# Recognizing a mixed surface on YwnA

A surface that mixes charged and nonpolar groups asks two things of a binder: to cover hydrocarbon, and to offer partners to the polar groups it takes out of water. The site studied here, on the HTH-type transcriptional regulator YwnA, posed that problem with arginines and histidines lying among leucine, methionine, proline and valine.

Target sequence: MQRDTRLARLLHVLIHMHLRGGTTTSQTIALMLHTNPVVVRRTMGALRDAGFVTSTGGPGGGWALARDLDTLTVRDVCEAIAHTSLFAVGPAQDNDACPVEAAVNRRINAALATASAALMTAFGEVPLSEIAGEIRAPATRGRPR

Starting binder, a helical miniprotein of 72 residues: MSQEFLDWLSEDDQDDWTDFQNFLSSDREELYEAFHEMTGLGREEFERRHAALREEMSQYFRNLEEEFLRSQ

Backbone model:
Amino acid sequence: MQRDTRLARLLHVLIHMHLRGGTTTSQTIALMLHTNPVVVRRTMGALRDAGFVTSTGGPGGGWALARDLDTLTVRDVCEAIAHTSLFAVGPAQDNDACPVEAAVNRRINAALATASAALMTAFGEVPLSEIAGEIRAPATRGRPR
Amino acid sequence: MSQEFLDWLSEDDQDDWTDFQNFLSSDREELYEAFHEMTGLGREEFERRHAALREEMSQYFRNLEEEFLRSQ
């Protein structure tokens, strides 16, 4: 199973954009994510459509945060990038008419639903500002949540 | 790349072409400094990623130009 690292990488980019301020170019993000500006524009476009970032117009433009990191959680970013599966474990689809497969799949799907709900709840409890605050001096980490 | 080819590109491919040209024309030292600030990685890794990105995008547009020429 290939590990999907997009969430972690995007959180890293968003936090760096916050710490630097101003704009960050697609070229810099592409090099940071070990990809190309086409992939970056499409990924950052999804975040823009969700209202998390803005782009400055024209060639050579960049990306900036559109919202305070207090208003963004890990869950928000996870949902914006349209994950189709959070887990490598999943139901089999060899024979829809098999009662054994159906029974096994019901138990697997029930467990995955429970785990998914728990994971998304945990992600929703982490504002990006809290992660950013762990990097700054201790005085800035004391800000109210 | 001819203007006829560039006009033949889809709007998305025209935007991608512009991004690629901006990448090629960027100040390499400034780009490295931003990369290093954000990743902590050094010059060797920067140059490897820069070269890989350049080659990937160059190949993409070479393939499109071949398609364009066949369509003439």
């Amino acid at each position: 199973m290939q590990r999907d690292t997009r969430l972690a990488r995007l959180l890293h980019v968003l936090i760096h954009m916050h710490l630097r301020g101003g704009t960050t170019t697609s070229q810099t993000i592409a090099l940071m994510l070990h990809t190309n500006p086409v992939v970056v524009r499409r990924t950052m476009g999804a975040l823009r459509d969700a209202g998390f970032v803005t782009s400055t117009g024209g060639p050579g433009g960049g990306w900036a945060l559109a919202r305070d990191l207090d208003t963004l959680t890990v869950r928000d970013v996870c949902e914006a990038i349209a994950h189709t599966s959070l887990f490598a474990v999943g139901p089999a689809q060899d024979n829809d008419a098999c009662p054994v497969e159906a029974a096994v799949n019901r138990r697997i799907n029930a467990a995955l639903a429970t785990a998914s709900a728990a994971l998304m709840t945990a992600f929703g409890e982490v504002p990006l500002s809290e992660i950013a605050g762990e990097i700054r001096a201790p005085a800035t980490r004391g800000r109210p949540r | 790349m001819s203007q006829e080819f560039l006009d033949w590109l889809s709007e998305d491919d025209q935007d991608d072409w512009t991004d690629f040209q901006n990448f090629l024309s960027s100040d390499r030292e400034e780009l490295y400094e931003a990369f290093h600030e954000m990743t902590g990685l050094g010059r060797e890794e920067f140059e490897r990623r820069h070269a890989a990105l350049r080659e990937e995008m160059s190949q993409y547009f070479r393939n499109l130009e071949e398609e364009f020429l066949r369509s003439q």

All structures and effects on binding came from computational prediction, not from experiment. Each variant introduced mutations into the best binder so far, the incumbent, and was compared with it.

## 1. Positions 15, 18, 57 and 58

Aspartate 15, threonine 18 and serine 58 were each mutated to glutamate, and methionine 57 to tyrosine. Predicted affinity rose sharply, and this variant became the incumbent.

On the binder's helix 2, Asp15 had only rested against the target's Arg41. The longer Glu15 formed a salt bridge with it, as did the binder's Asp12, while Asp19 lost its own. On helix 4, Tyr57 lay against the target's Pro37, whereas methionine had touched Asn36 and Val38. Neither Glu18 nor Glu58 made a steady contact. Better charge pairing and ring-on-proline packing were both plausible contributors, but could not be separated.

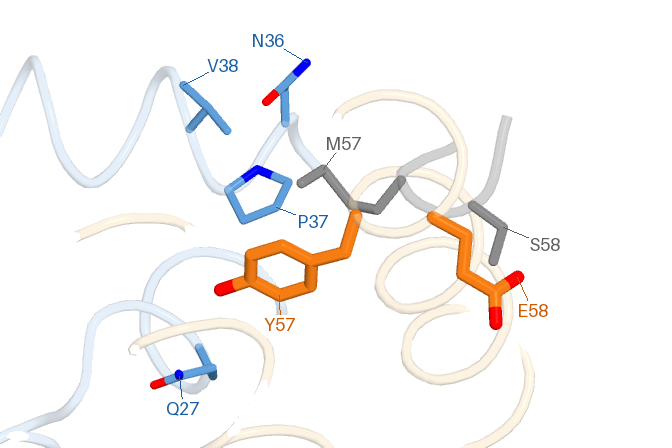
Methionine 57 to tyrosine and serine 58 to glutamate near the target's Asn36, Pro37 and Val38, with old side chains gray, new ones orange and target residues blue. Each close-up shows one of several predicted models, with close polar atoms joined by dashes; some don't hold up in repeat predictions, and the text doesn't count them.

## 2. Positions 53 and 56

Leucine 53 and glutamate 56, both on helix 4, were mutated to phenylalanine. The pair was predicted to diminish binding and was dropped.

Phe53 kept leucine's contacts with the target's Ala30, Leu31 and Pro37 but lost Gln27. Phe56 spread from Pro37 onto Asn36 and Val38. The binder's Asp19 also lost a backbone hydrogen bond to the target's Gln27, so the bulky rings may have disturbed the fit nearby.

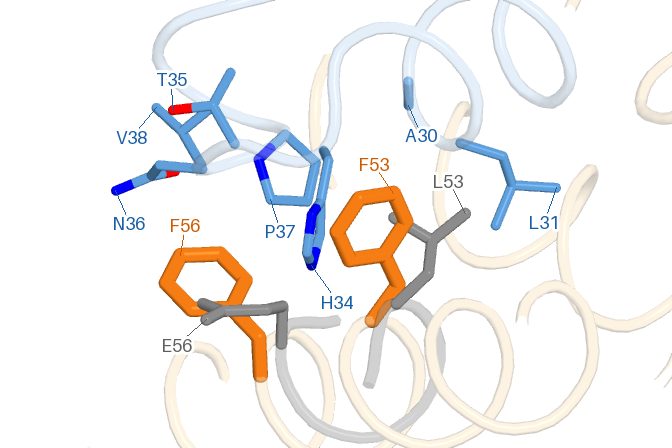
Leucine 53 and glutamate 56 to phenylalanine, beside the target's Ala30, Leu31, Asn36, Pro37 and Val38.

## 3. Positions 15, 37, 38 and 46

This variant combined glutamate 15 to aspartate, glutamate 37 to proline, methionine 38 to threonine and phenylalanine 46 to valine. Predicted affinity fell steeply, and the incumbent stood.

No reliable bound structure emerged. The mutations altered the binder's salt-bridge partners for the target's Arg41 and Arg20, and shrank side chains that had covered its Met32 and Leu31. Proline, which lacks an amide hydrogen, may also have disrupted helix 3.

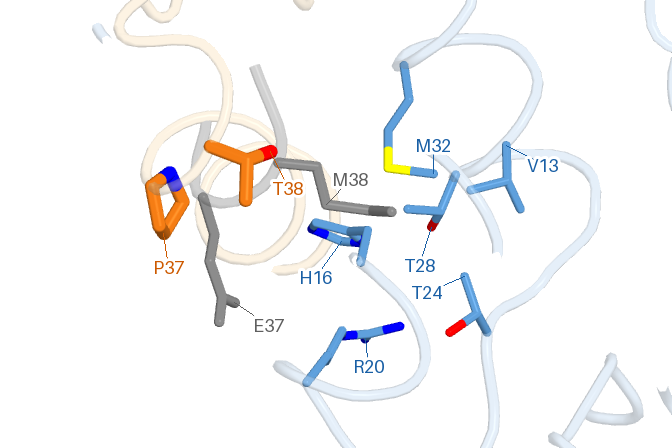
Methionine 38 to threonine and glutamate 37 to proline, near the target's His16, Arg20 and Met32.

## 4. Position 16

Aspartate 16 to leucine, alone on helix 2, was predicted to boost binding and was carried forward.

Aspartate had formed salt bridges with the target's Arg41 and Arg42 while pressed against Val38. Leucine gave up the bridges and packed against Pro37, Val38 and Arg41. The binder's Asp19 regained its bridge to Arg41 as Asp12 lost one. Hydrocarbon probably suited this spot because a carboxylate is costly to dehydrate beside nonpolar groups, and neighboring acids could still serve Arg41.

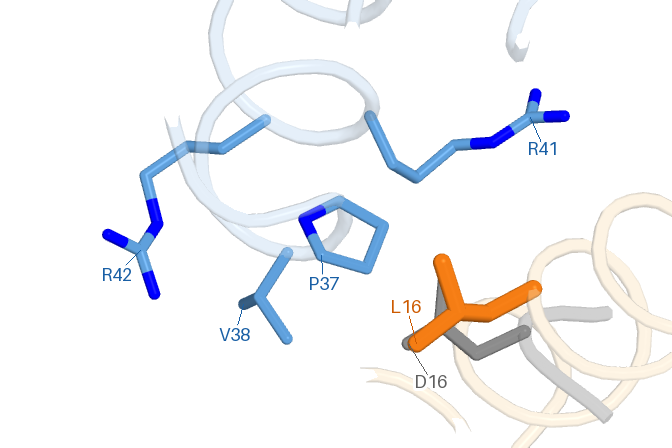
Aspartate 16 to leucine, with the target's Pro37, Val38, Arg41 and Arg42.

## 5. Positions 23 and 37

Phenylalanine 23 to arginine was paired with glutamate 37 to tryptophan. Together they were expected to hurt considerably, and neither was kept.

On helix 2, Arg23 still met the target's Gln27 and added a hydrogen bond to the backbone of Gly58, a bond the binder's Asn22 lost. On helix 3, Trp37 lay against the target's Leu19 and Arg20 but could not replace glutamate's salt bridge to Arg20. Losing an acid and adding a base may both have been costly against this arginine-rich site.

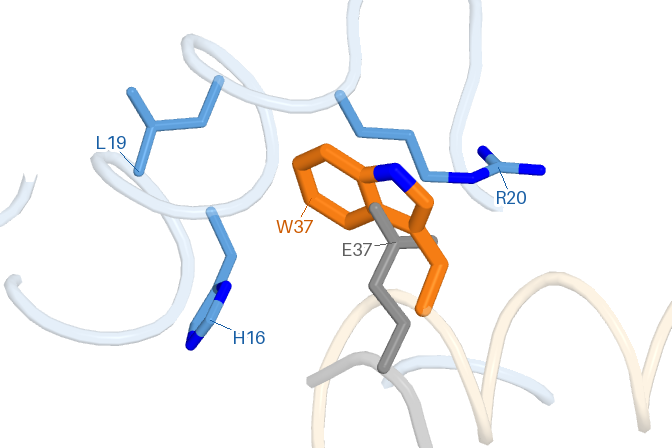
Glutamate 37 to tryptophan, beside the target's His16, Leu19 and Arg20.

## 6. Positions 23 and 39

With phenylalanine 23 mutated to asparagine and threonine 39 to tryptophan, predicted affinity fell, so the incumbent remained.

Asn23 hydrogen-bonded to the target's Gln27 instead of packing against it. On helix 3, threonine had touched only the target's Met32; tryptophan also reached Arg9, His12 and Val13 and bonded to the Met32 backbone. These richer contacts did not explain the decline, though losing the phenyl ring might have contributed.

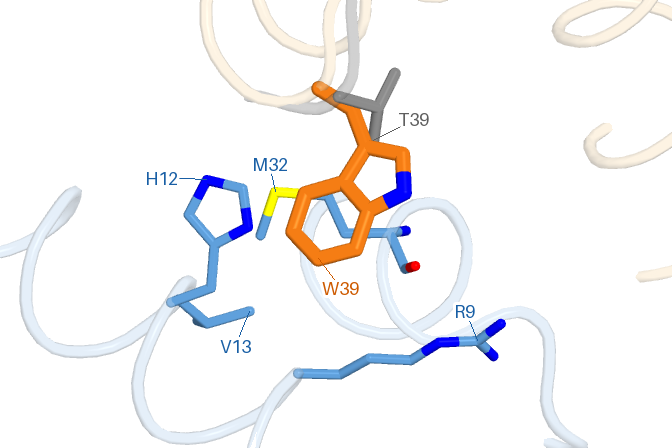
Threonine 39 to tryptophan, with the target's Arg9, His12, Val13 and Met32.

## 7. Positions 18, 22, 49 and 56

The mutations were glutamate 18 to isoleucine, asparagine 22 to glutamine, arginine 49 to lysine and glutamate 56 to aspartate. They were predicted to diminish binding and were set aside.

In the incumbent, Glu18 and Asn22 both hydrogen-bonded to the backbone of Gly58, in a target loop. Ile18 instead touched Pro59, and Gln22 bonded to Gly60 and Gln27. On helix 4, Lys49 bonded to the target's His34 but lost arginine's hydrogen bonds to the Leu31 and Met32 backbone. Asp56 kept glutamate's contacts. The surrendered backbone bonds were a possible cause.

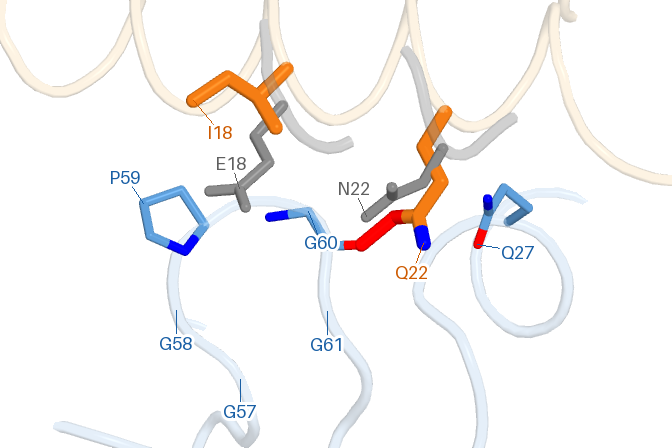
Asparagine 22 to glutamine and glutamate 18 to isoleucine, near the target's Gln27 and its loop from Gly57 to Gly61.

## 8. Position 13

Aspartate 13 to tyrosine left predicted affinity essentially unchanged and was not adopted. Neither side chain at this helix 2 position touched the target steadily, which probably explained why so different a residue mattered so little.

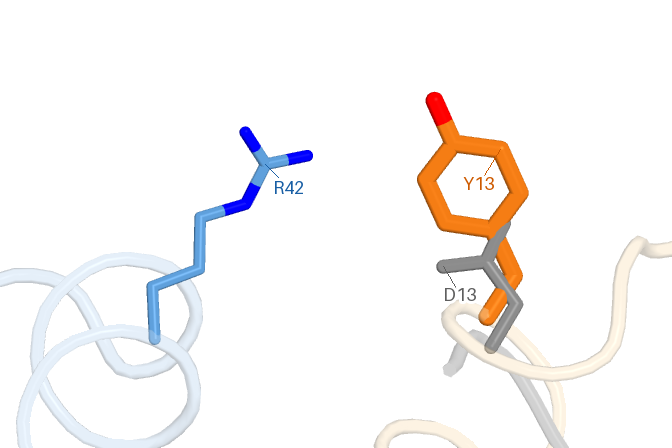
Aspartate 13 to tyrosine, shown with the target's Arg42.

## 9. Position 60

Tyrosine 60 to phenylalanine, on helix 4, was expected neither to help nor to hurt, and tyrosine stayed. Both rings rested on the target's Val38, suggesting that the hydroxyl contributed little.

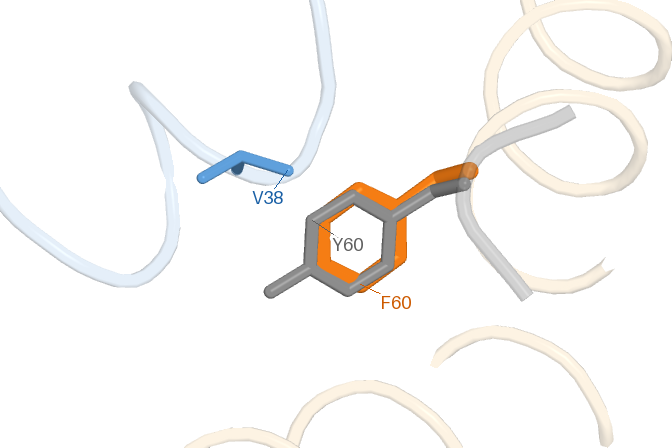
Tyrosine 60 to phenylalanine, beside the target's Val38.

## 10. Positions 16 and 60

Leucine 16 to proline and tyrosine 60 to glutamine brought a severe fall in predicted affinity and were rejected.

The complex could not be modelled with confidence. Both original residues had covered the target's Val38, so the variant probably stripped that nonpolar patch of its partners. Proline may also have distorted helix 2.

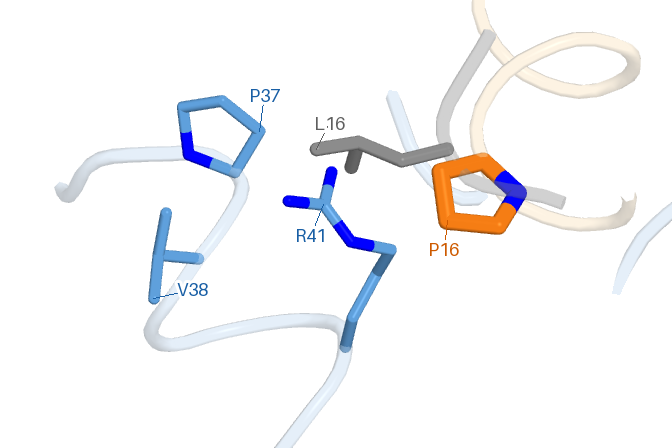
Leucine 16 to proline, with the target's Pro37, Val38 and Arg41.

## 11. Positions 15, 19, 49 and 53

Here glutamate 15 to lysine joined aspartate 19 to methionine, arginine 49 to asparagine and leucine 53 to isoleucine. The set was predicted to diminish binding greatly, leaving the incumbent in place.

Again the binder's placement was uncertain. Glu15 had paired with the target's Arg41 and Arg48, and Asp19 with Arg41; removing both acids and adding lysine plausibly turned attraction into repulsion. The helix 4 mutations, at positions facing the target's Leu31, may have added to the loss.

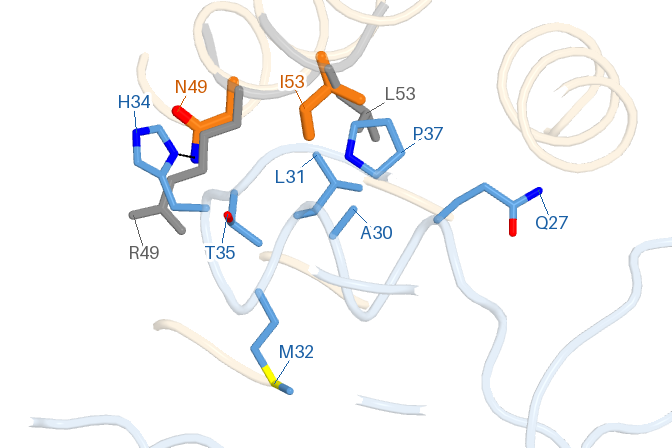
Leucine 53 to isoleucine and arginine 49 to asparagine, near the target's Leu31, Met32, His34 and Pro37.

## 12. Positions 15, 16, 18 and 38

Glutamate 15 and leucine 16 were mutated to isoleucine, glutamate 18 to arginine and methionine 38 to phenylalanine. This combination was expected to hurt and was not retained.

Ile15 could form no salt bridges, and Ile16 touched the target's Arg41 but no longer Pro37 or Val38. Arg18 lost the hydrogen bond to its Gly58. On helix 3, Phe38 kept contact with the target's His16 and Met32, exchanging Thr24 for Arg20. The losses along helix 2 offered the simplest explanation.

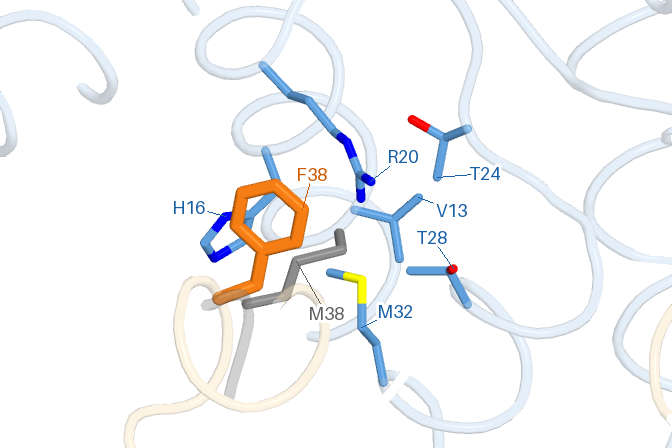
Methionine 38 to phenylalanine, among the target's His16, Arg20, Thr24 and Met32.

## 13. Positions 16, 34, 38 and 46

Leucine 16 to alanine came with alanine 34 to isoleucine, methionine 38 to isoleucine and phenylalanine 46 to tryptophan. Predicted affinity fell a long way, and the incumbent held.

Ala16 no longer reached the target's Pro37 and Val38. On helix 4, Trp46 only grazed the target's Leu31, which phenylalanine had packed against. Ile34 and Ile38 both met its Arg20, but Ile38 lost a backbone hydrogen bond to His12. Weaker cover of the nonpolar patches was a likely factor.

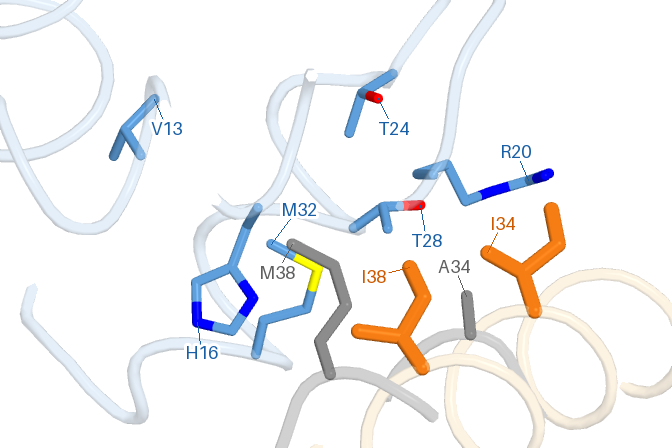
Methionine 38 and alanine 34 to isoleucine, near the target's His16, Arg20, Thr28 and Met32.

## 14. Positions 38 and 52

Methionine 38 to alanine and alanine 52 to lysine raised predicted affinity, giving a new incumbent.

Ala38 lost contact with the target's Thr24 but still touched His16 and Met32 and kept its backbone hydrogen bond to His12. Position 52, on helix 4, made no steady contact before or after. The binder's Asn22 gained contacts with the target's Pro59 and Gly60. A smaller residue may have let helix 3 settle more comfortably, although the effect of Lys52 could not be excluded.

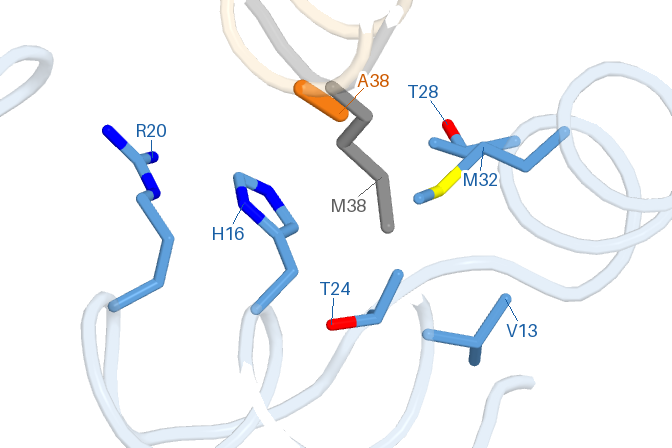
Methionine 38 to alanine, with the target's His16, Thr24 and Met32.

## 15. Positions 37 and 49

Glutamate 37 to isoleucine and arginine 49 to tyrosine were predicted to diminish binding drastically and were discarded.

Ile37 made no steady contact, forfeiting the salt bridge to the target's Arg20. Tyr49 touched His34 but lost arginine's packing and backbone hydrogen bond with the target's Leu31. Removing a positive charge near its Arg9 apparently did not compensate.

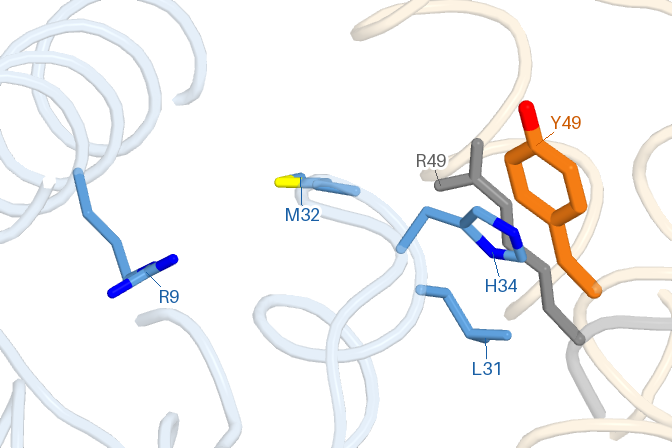
Arginine 49 to tyrosine, beside the target's Arg9, Leu31, Met32 and His34.

## 16. Positions 12 and 45

Aspartate 12 to phenylalanine and glutamate 45 to tyrosine made no appreciable difference to predicted affinity, and the incumbent was retained.

The original residues had made little or no contact. On helix 2, Phe12 packed against the target's Val38, Arg41 and Arg42, and on helix 4, Tyr45 hydrogen-bonded to its His34. Why these additions brought no gain was unclear; losing two acids may have offset them.

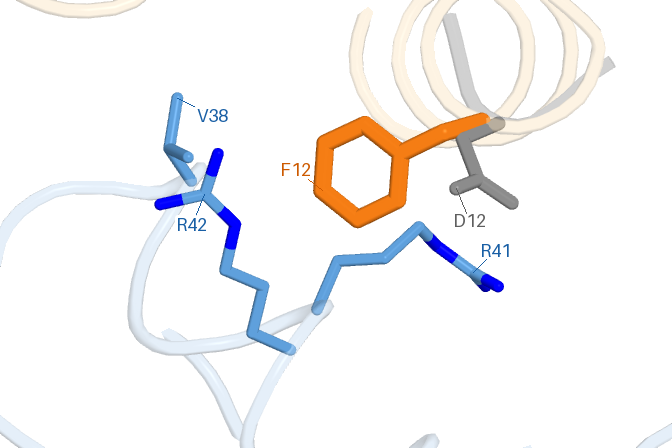
Aspartate 12 to phenylalanine, with the target's Val38, Arg41 and Arg42.

## What the predictions favored

The best design was variant 14, with a confidently modelled interface and far higher predicted affinity than the start. It carried the mutations Glu15, Leu16, Glu18, Ala38, Lys52, Tyr57 and Glu58.

Final sequence: MSQEFLDWLSEDDQELWEDFQNFLSSDREELYEAFHEATGLGREEFERRHAKLREEYEQYFRNLEEEFLRSQ

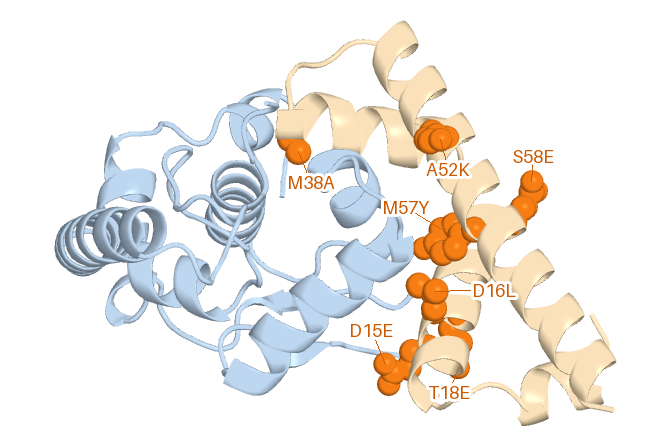
The final complex, with the target pale blue, the binder pale orange and side chains that differ from the start as orange spheres.

The predictions favored acids at binder positions 15 and 19 for the target's Arg41, and at 37 for its Arg20. Over the target's Pro37 and Val38 they favored nonpolar cover: leucine at 16, the only gain traced to a single mutation, accompanied by Tyr57 and an aromatic ring at 60.

Other preferences were less certain, resting on combined mutations. The binder's Phe46 and Leu53 covered the target's Leu31, Phe23 covered Gln27, and a small Ala38 sat against His16 and Met32. Binder residues Glu18, Asn22 and Arg49 supplied hydrogen bonds to the target's backbone.

Variants that put proline in the contact helices, removed the paired acids, replaced Arg49 or enlarged positions 46 and 53 all lost predicted affinity. Extra aromatic contacts brought no evident benefit; the predictions favored side chains matched in charge and size to the patch they faced.